# Fitting a minibinder to the sheet and loops of a DUF6916 domain

A β-sheet surface poses a mixed chemical problem. Its backbone can offer hydrogen bonds that demand precise alignment, while its side chains set nonpolar surfaces, best shielded from water, beside charges that are costly to bury. The site considered here, on a bacterial DUF6916 domain-containing protein, combined strands and loops bearing leucine, isoleucine and phenylalanine alongside arginine and glutamine. An 87-residue minibinder had to accommodate all of them.

Target sequence: MQFFRLDHFAGHLNETFRVEIDQMSTPFVLVEARPLPYQPVAGMVREPFSLLFRHESAVLFPQRTYTMRHDGVGEFGIFLVPIARDRDGFIYQALFN

Starting binder sequence: DILFFFKKQKYSKDPKQFFGLFLELLFADDEEEREKLKEKLKKKRKKLTEKEKEELYNIIKKIITEDSEFEGEEEYFLKILDEVLSQ

The predicted pose of the binder on its target:
Amino acid sequence: MQFFRLDHFAGHLNETFRVEIDQMSTPFVLVEARPLPYQPVAGMVREPFSLLFRHESAVLFPQRTYTMRHDGVGEFGIFLVPIARDRDGFIYQALFN
Amino acid sequence: DILFFFKKQKYSKDPKQFFGLFLELLFADDEEEREKLKEKLKKKRKKLTEKEKEELYNIIKKIITEDSEFEGEEEYFLKILDEVLSQ
Repeated sequence: MQFFRLDHFAGHLNETFRVEIDQMSTPFVLVEARPLPYQPVAGMVREPFSLLFRHESAVLFPQRTYTMRHDGVGEFGIFLVPIARDRDGFIYQALFN
Repeated sequence: DILFFFKKQKYSKDPKQFFGLFLELLFADDEEEREKLKEKLKKKRKKLTEKEKEELYNIIKKIITEDSEFEGEEEYFLKILDEVLSQ
């Protein structure tokens, strides 16, 4: 499985994905899946999209590629960037293009 | 209860990655980690437009000055912000 599309994730809104952090399975909830605006270019193989995940913790995890798992999607590498904070935790964005 | 967002509707990664690195700096536990993050921020800055730098400055300054998490440290973090966004 080399390419993800938005529809691989859109049906799992508000579901828990698991991220491996220091040999622990850490819950990240998918809170947004949306297409991104783009201009078509030669060689583009999919419409770009954005995912937002929420993790309840006082600890901010650094931007890097994490191993993420979900029974309906599988196991995959995903680059997460913290982009927001709320009362209960942090929100991370993944971009697929 | 503080909520801050850096959302762009375009899929431009450089301002978001800069913002994420600055968040890492704000919540870092020691000075060695903070110094490493400053260097990463200065490298990422070179990929930003002047408009993006201005937007990032305004958003991050608002976070530093308005979030009670950083009360008492505002001048310290504002100096870091100036350092990493200046030429």

All structures and changes in binding described here were computed, and none has been tested by experiment.

In the starting model, the binder's first strand paired with the target's backbone at Ile83 and Arg85. A loop led into the binder's first helix, which lay across the target from Gln93 toward Leu60. Each variant was made from the current lead, initially the starting design, and compared with it.

## The strand pairing and its neighboring helix

The first variant combined D1E and L21V. The binder's terminal Asp1 had only grazed the target's Asp86 and Arg87, while Leu21, in the first helix, had rested against the target's Gln63. Predicted affinity was lower, and both mutations were discarded. The variant had no reliable bound arrangement from which to read contacts. Valine's β-branched side chain is less suited to a helix than leucine's, which may have mattered, but its effect could not be separated from that of the longer acid at position 1.

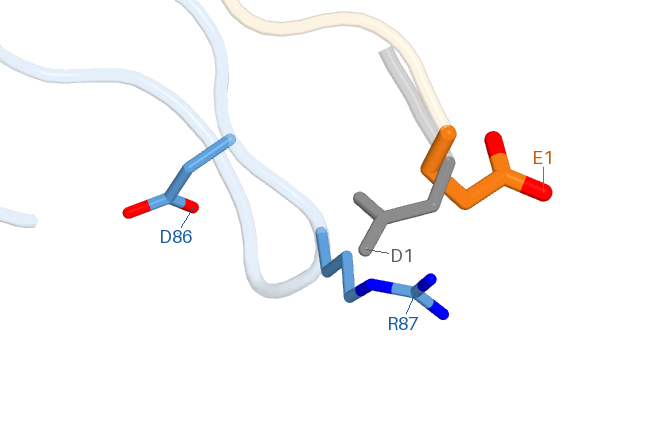
The D1E site beside target Asp86 and Arg87, with the old side chain in gray, the new one in orange and target residues in blue. The close-ups each come from a single predicted structure, whose polar contacts are dashed; a bond that most other predictions lack is treated as absent in the text.

K8A shortened a lysine in the binder's loop that had made no consistent contact with the target. The modelled interaction was essentially unchanged, so the current lead stayed. Ala8 just brushed the target's Gln93. The lysine had apparently contributed little, and removing it gained little in this setting.

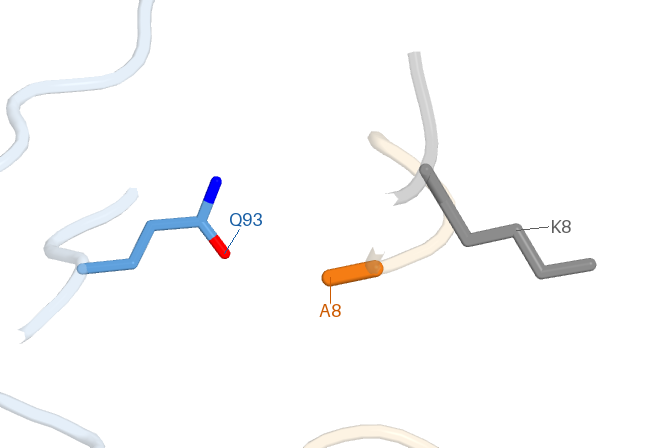
K8A and the target's Gln93.

F27K placed a positive charge in the first helix, where the binder's Phe27 had nestled among the target's Leu60, Arg85 and Phe90. Predicted affinity fell sharply, and Phe27 was retained. No dependable complex emerged. A likely explanation was that lysine both removed a broad nonpolar surface and brought a like charge toward Arg85.

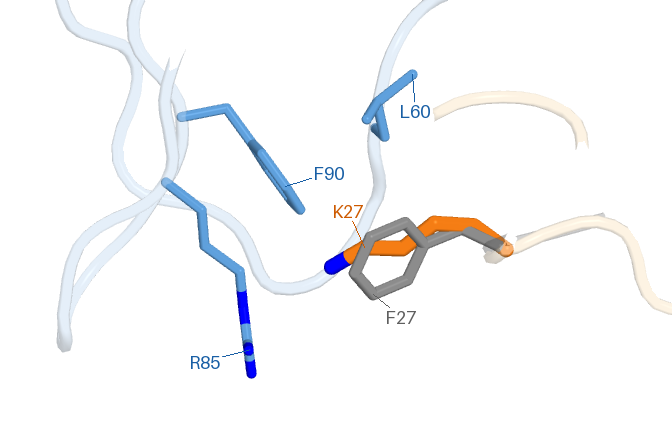
F27K, overlaid on the earlier design's pose, with target Leu60, Arg85 and Phe90.

I2L and L21G were introduced together. The binder's Ile2, just before the strand, had lightly touched the target's Arg85 and Asp86, and Leu21 had lain against the target's Gln63. The modelled interaction became stronger, making this variant the current lead. Leu2 made glancing contacts that now extended to the target's Ala84 and Ile91, whereas Gly21 kept only a slight touch on Gln63. These faint contacts did not explain the gain or reveal which mutation supplied it, but a large side chain at position 21 was evidently dispensable.

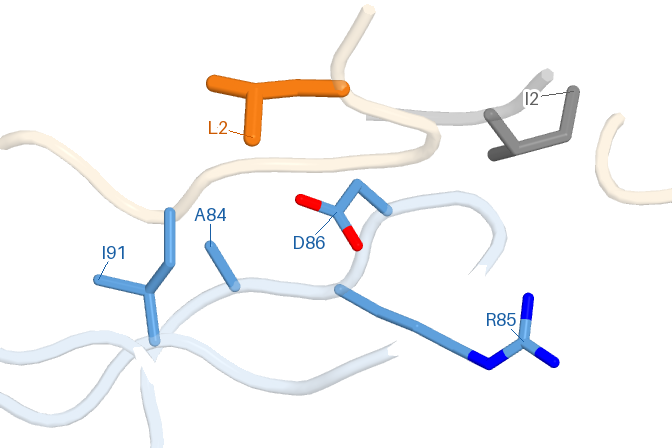
I2L near target Ala84, Arg85, Asp86 and Ile91, with the old binder superposed on the new pose.

F4E altered the binder's strand itself. Phe4 had lain against the target's Ala84 and Arg85 while hydrogen bonding to Arg85, backbone to backbone. With glutamate, predicted affinity was much lower, and the mutation was dropped. The binder could no longer be placed with confidence. Although an acid might seem a natural partner for arginine, glutamate offers less nonpolar surface than phenylalanine and favors β-structure less, so it probably undermined the strand pairing.

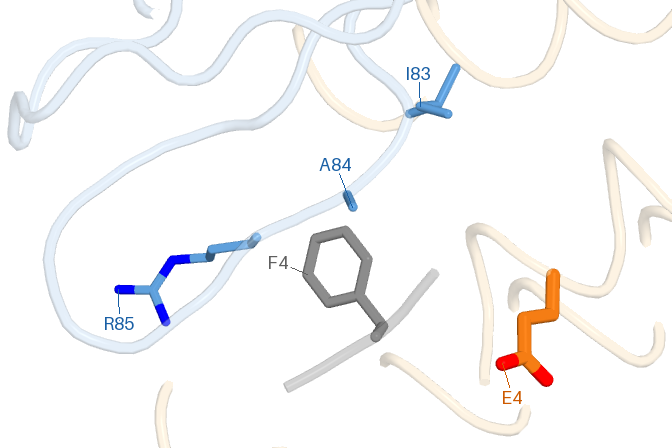
F4E beside target Ile83, Ala84 and Arg85, with the variant placed on the earlier design's pose.

## The first helix and the surroundings of the target's Arg85

K16V changed a residue near the beginning of the binder's first helix, where Lys16 had leaned on the target's Gln93. The modelled interaction grew much stronger, and the variant became the current lead. Val16 sat against a different target residue, Val81. Elsewhere, the binder's Lys7 gained a salt bridge to the target's Glu32, its Tyr11 met the target's Leu95, and its Glu24 gained a hydrogen bond to the target's Gln63. A compact hydrocarbon probably suited this nonpolar stretch of sheet better than a long charged chain, allowing the surrounding binder to settle.

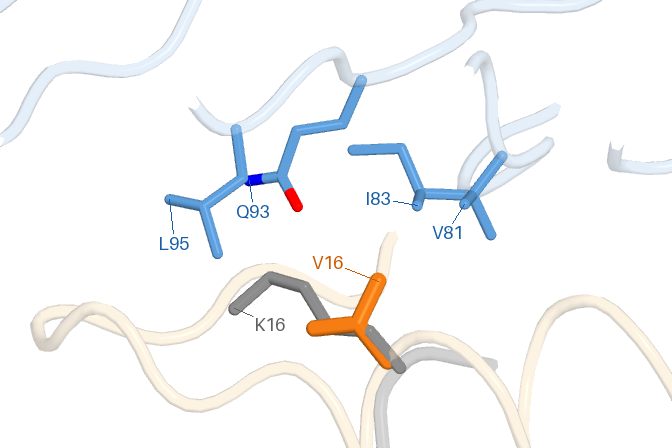
K16V among target Val81, Ile83, Gln93 and Leu95.

Another variant paired K13I with F27W. The binder's Lys13 had skimmed the target's Leu95 and Asn97, while Phe27 still occupied the patch formed by the target's Leu60, Arg85 and Phe90. A large drop in predicted affinity followed, and neither mutation was kept. There was no trustworthy pose to inspect. Tryptophan's fused rings may have been too bulky for the patch, although isoleucine at position 13 could also have been responsible.

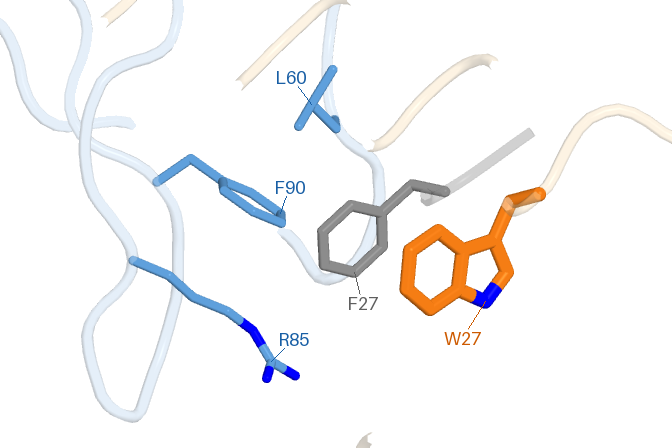
F27W with target Leu60, Arg85 and Phe90, shown on the pose of the earlier design.

E69R reversed the charge of a distant binder loop residue, Glu69, which had formed a salt bridge with the target's Arg85. The modelled interaction weakened greatly, so glutamate stayed. Arg69 put positive charge close to Arg85. The binder's Leu3 also lost its backbone hydrogen bond and packing with that arginine, and the bridge from binder Lys7 to target Glu32 disappeared. Replacing attraction with repulsion had apparently disturbed the adjacent strand pairing as well.

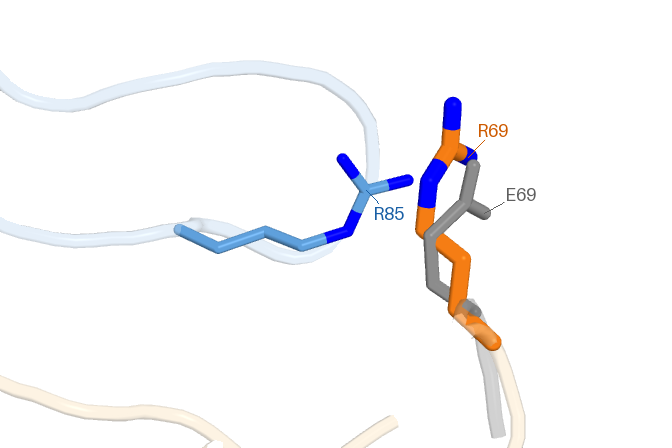
E69R and the target's Arg85.

## The connecting loop and the helix face

Y11N put a small amide in the binder's connecting loop. Tyr11 had spread over the target's Tyr38, Met44, Pro48, Leu95 and Asn97. Predicted affinity remained about the same, and the current lead was unchanged. Asn11 lay against the target's Leu36 and Pro48 and hydrogen bonded to Asn97. The polar contact may have offset the lost packing, or this loop position may have contributed little despite its many neighbors.

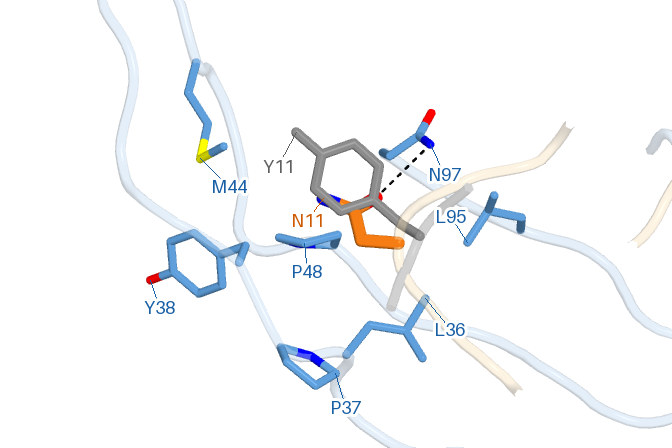
Y11N with target Leu36, Pro37, Tyr38, Met44, Pro48, Leu95 and Asn97.

F6M and L23M introduced methionines on either side of the loop. The binder's Phe6 had shared a backbone hydrogen bond with the target's Ile83, and its helical Leu23 had covered the target's Leu60, Pro82 and Ile83. This variant had a far weaker modelled interaction and was set aside. Met6 lost the hydrogen bond and scarcely reached Ile83, while Met23 kept Leu60 but exchanged Pro82 and Ile83 for the target's Phe90. The binder's Lys7 and Tyr11 also lost their respective contacts with the target's Glu32 and Leu95. Both mutated positions had loosened from Ile83, a plausible cause that could not be assigned to either alone.

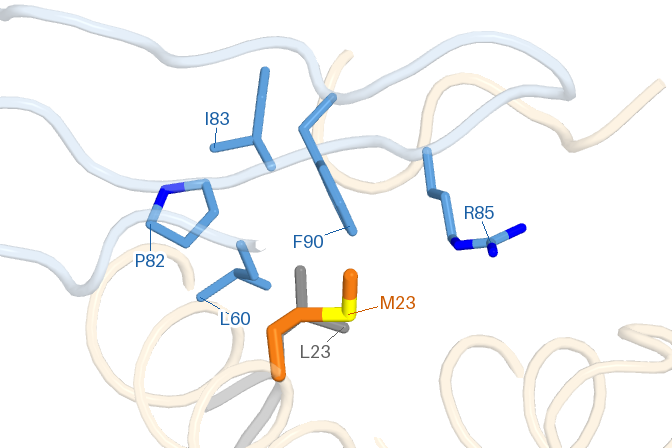
L23M near target Leu60, Pro82, Ile83, Arg85 and Phe90.

K8A was then combined with F27Y. The binder's Lys8 still lacked a steady partner, and Phe27 lay against the target's Leu60, Arg85 and Phe90. Predicted affinity rose, and both mutations entered the current lead. Tyr27 preserved the ring's packing and added a hydrogen bond to Arg85. Ala8 contacted the target's Leu95 and made a backbone hydrogen bond to Gln93, while the binder's Tyr11 hydrogen bonded to the target's Asn97. The earlier neutral result for K8A suggested a role for tyrosine, but the background had since changed and Ala8 now had contacts of its own, so the credit remained uncertain.

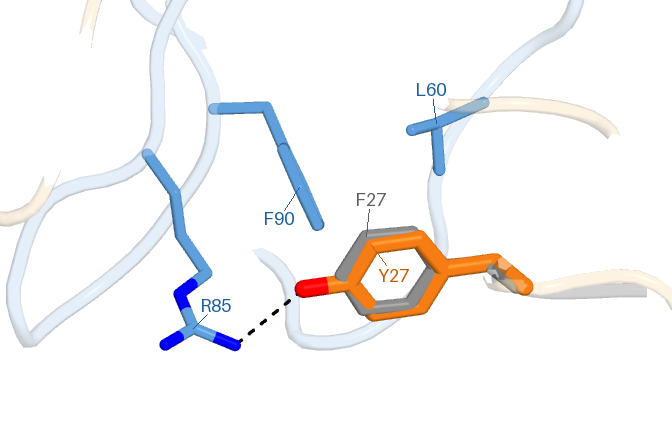
F27Y alongside target Leu60, Arg85 and Phe90.

F5Y and E24K changed the strand and helix together. The binder's Phe5 had rested on the target's Ala84. Its Glu24 had lain against the target's Pro62 and hydrogen bonded to Gln63, including that residue's backbone. The modelled interaction became much weaker, and the pair was not carried forward. Tyr5 retained the Ala84 contact and Lys24 still touched Pro62, but the hydrogen bonds to Gln63 were gone. Lysine's ammonium group cannot accept hydrogen bonds as a carboxylate does, making E24K the likelier cause, though it was not tested alone.

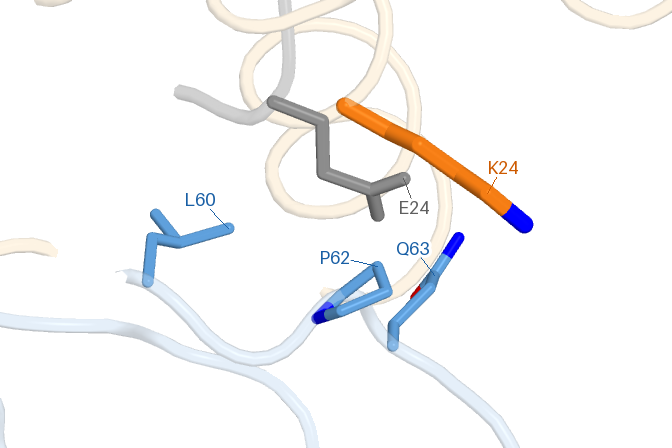
E24K beside target Leu60, Pro62 and Gln63.

Q9H replaced a binder loop glutamine that had made only passing contact with the target's Leu36 and Pro37. Predicted affinity was higher, and histidine joined the current lead. His9 settled against the target's Arg34. The binder also gained a backbone hydrogen bond from Asp1 to target Arg87, and packing of Phe6 on target Ile83 and Glu24 on target Leu60. Binder Lys7 moved away from the like charge of Arg34, while Tyr11 left the target's Leu36 and Pro48. The flat, usually neutral imidazole may have suited the arginine and helped reposition the loop.

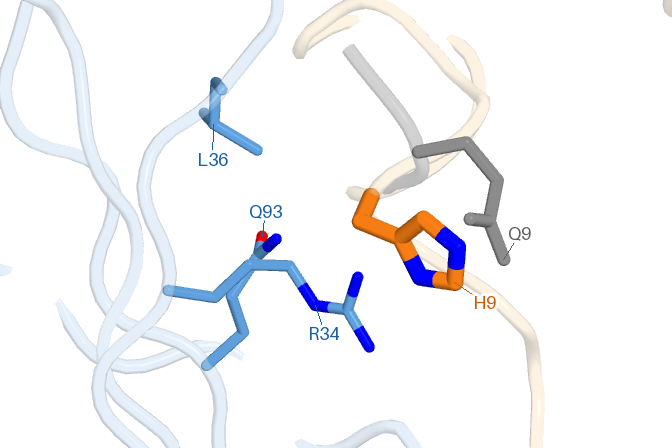
Q9H with target Arg34, Leu36 and Gln93.

## Strand side chains and the helix beside the target's Gln63

F5S was paired with I60L. The binder's Phe5 by then contacted the target's Leu52, Ile83 and Ala84, whereas Ile60, in the binder's third helix, had no regular target partner. There was no appreciable change in predicted affinity, and neither mutation was adopted. Ser5 only grazed Ile83 and Ala84, and Leu60 of the binder likewise found no partner. Binder Tyr27 regained its hydrogen bond to target Arg85, absent in the current lead, while binder Asp1 and Leu23 lost their links to target Arg87 and Ile83, respectively. The ring at position 5 appeared less important than its contacts implied.

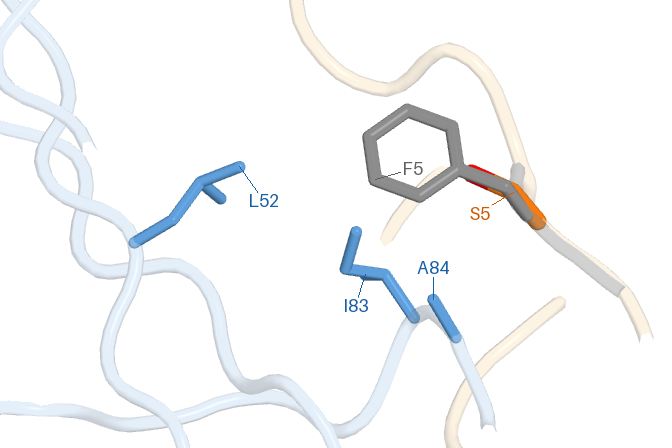
F5S near target Leu52, Ile83 and Ala84.

L2F enlarged the binder's Leu2, which had lightly brushed the target's Arg85, Asp86 and Ile91. The modelled interaction held roughly steady, so leucine remained. Phe2 packed more fully against Asp86 and Ile91, and binder Tyr27 again hydrogen bonded to Arg85. However, the binder lost the Asp1 backbone bond to target Arg87, along with Phe5's contact with target Leu52 and Glu24's with target Leu60. These gains and losses may have cancelled.

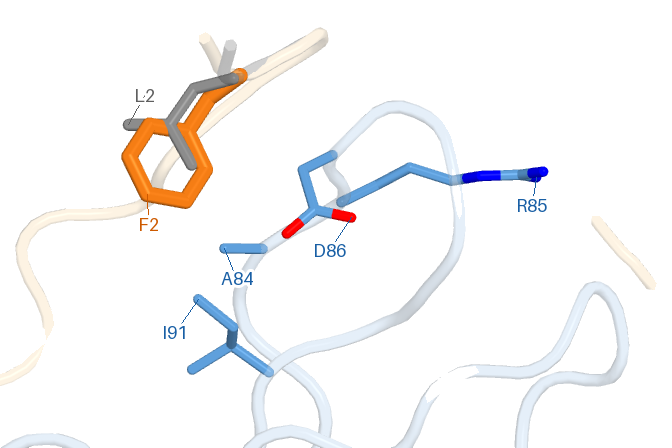
L2F with target Ala84, Arg85, Asp86 and Ile91.

G20L added a side chain to the binder's first helix, where Gly20 had just touched the target's Gln63, Val81 and Pro82. Predicted affinity dropped steeply, and glycine was kept. The variant yielded no credible bound structure. Glycine's light contacts had probably reflected a close approach of the helix backbone, leaving no room for leucine.

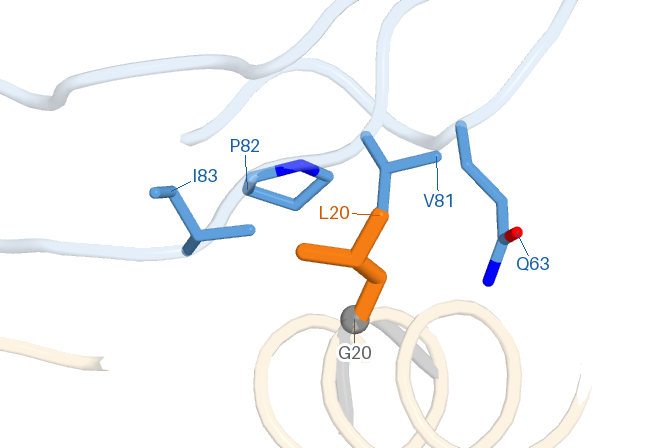
G20L overlaid on the earlier design's pose, with target Gln63, Val81, Pro82 and Ile83.

Q17D and E24F altered binder residues flanking the target's Gln63. Gln17 had made a backbone hydrogen bond to it and lain against both Gln63 and the target's Phe79. Glu24 had hydrogen bonded to Gln63 while contacting the target's Leu60 and Pro62. The modelled interaction was far weaker, leaving the current lead in place. No pose was certain enough to interpret. Phenylalanine could not reproduce glutamate's side-chain hydrogen bonds, and the shorter, charged aspartate may have fitted poorly beside Phe79, so either mutation could have contributed.

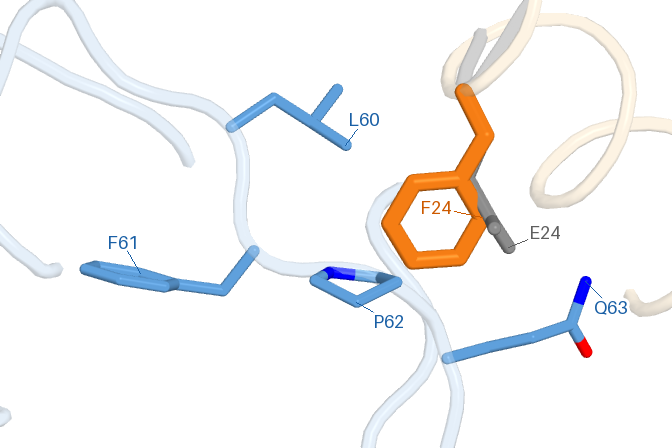
E24F near target Leu60, Phe61, Pro62 and Gln63, with the variant superposed on the earlier design's pose.

## The assembled interface

The best design overall was the Q9H variant, which carried I2L, K8A, Q9H, K16V, L21G and F27Y. Its predicted affinity was far higher than that of the starting design, and its interface was modelled with confidence.

Final binder sequence: DLLFFFKAHKYSKDPVQFFGGFLELLYADDEEEREKLKEKLKKKRKKLTEKEKEELYNIIKKIITEDSEFEGEEEYFLKILDEVLSQ

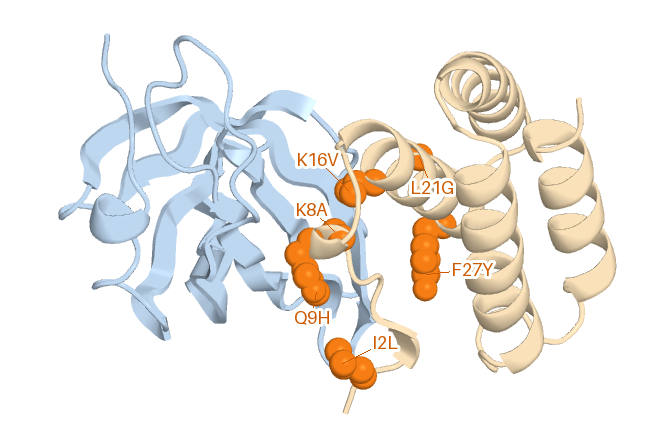
The whole final complex, with the target in pale blue, the binder in pale orange and side chains that differ from the start as orange spheres.

The predictions favored a binder whose opening residues paired with the target's backbone at Ile83, Arg85 and Arg87, with phenylalanine rather than an acid at binder position 4. Along the helix, they favored a compact nonpolar residue at 16 against the target's Val81, glycine at 20, and phenylalanine or tyrosine at 27 against the target's Leu60, Arg85 and Phe90. Tyrosine's hydrogen bond came and went between models, so its ring was the steadier feature. An acid at binder position 69 suited the target's Arg85, and histidine at 9 suited its Arg34.

Paired mutations gave less direct support for keeping the binder's Phe6 and Leu23 on the target's Ile83, and its Gln17 and Glu24 around the target's Gln63. Binder positions 2, 5, 8 and 11 tolerated quite different side chains. The clearest things to avoid, according to the models, were positive charge near the target's Arg85, a charged replacement for the ring at binder position 4 or 27, and bulk at position 20, where the helix approached the target closely.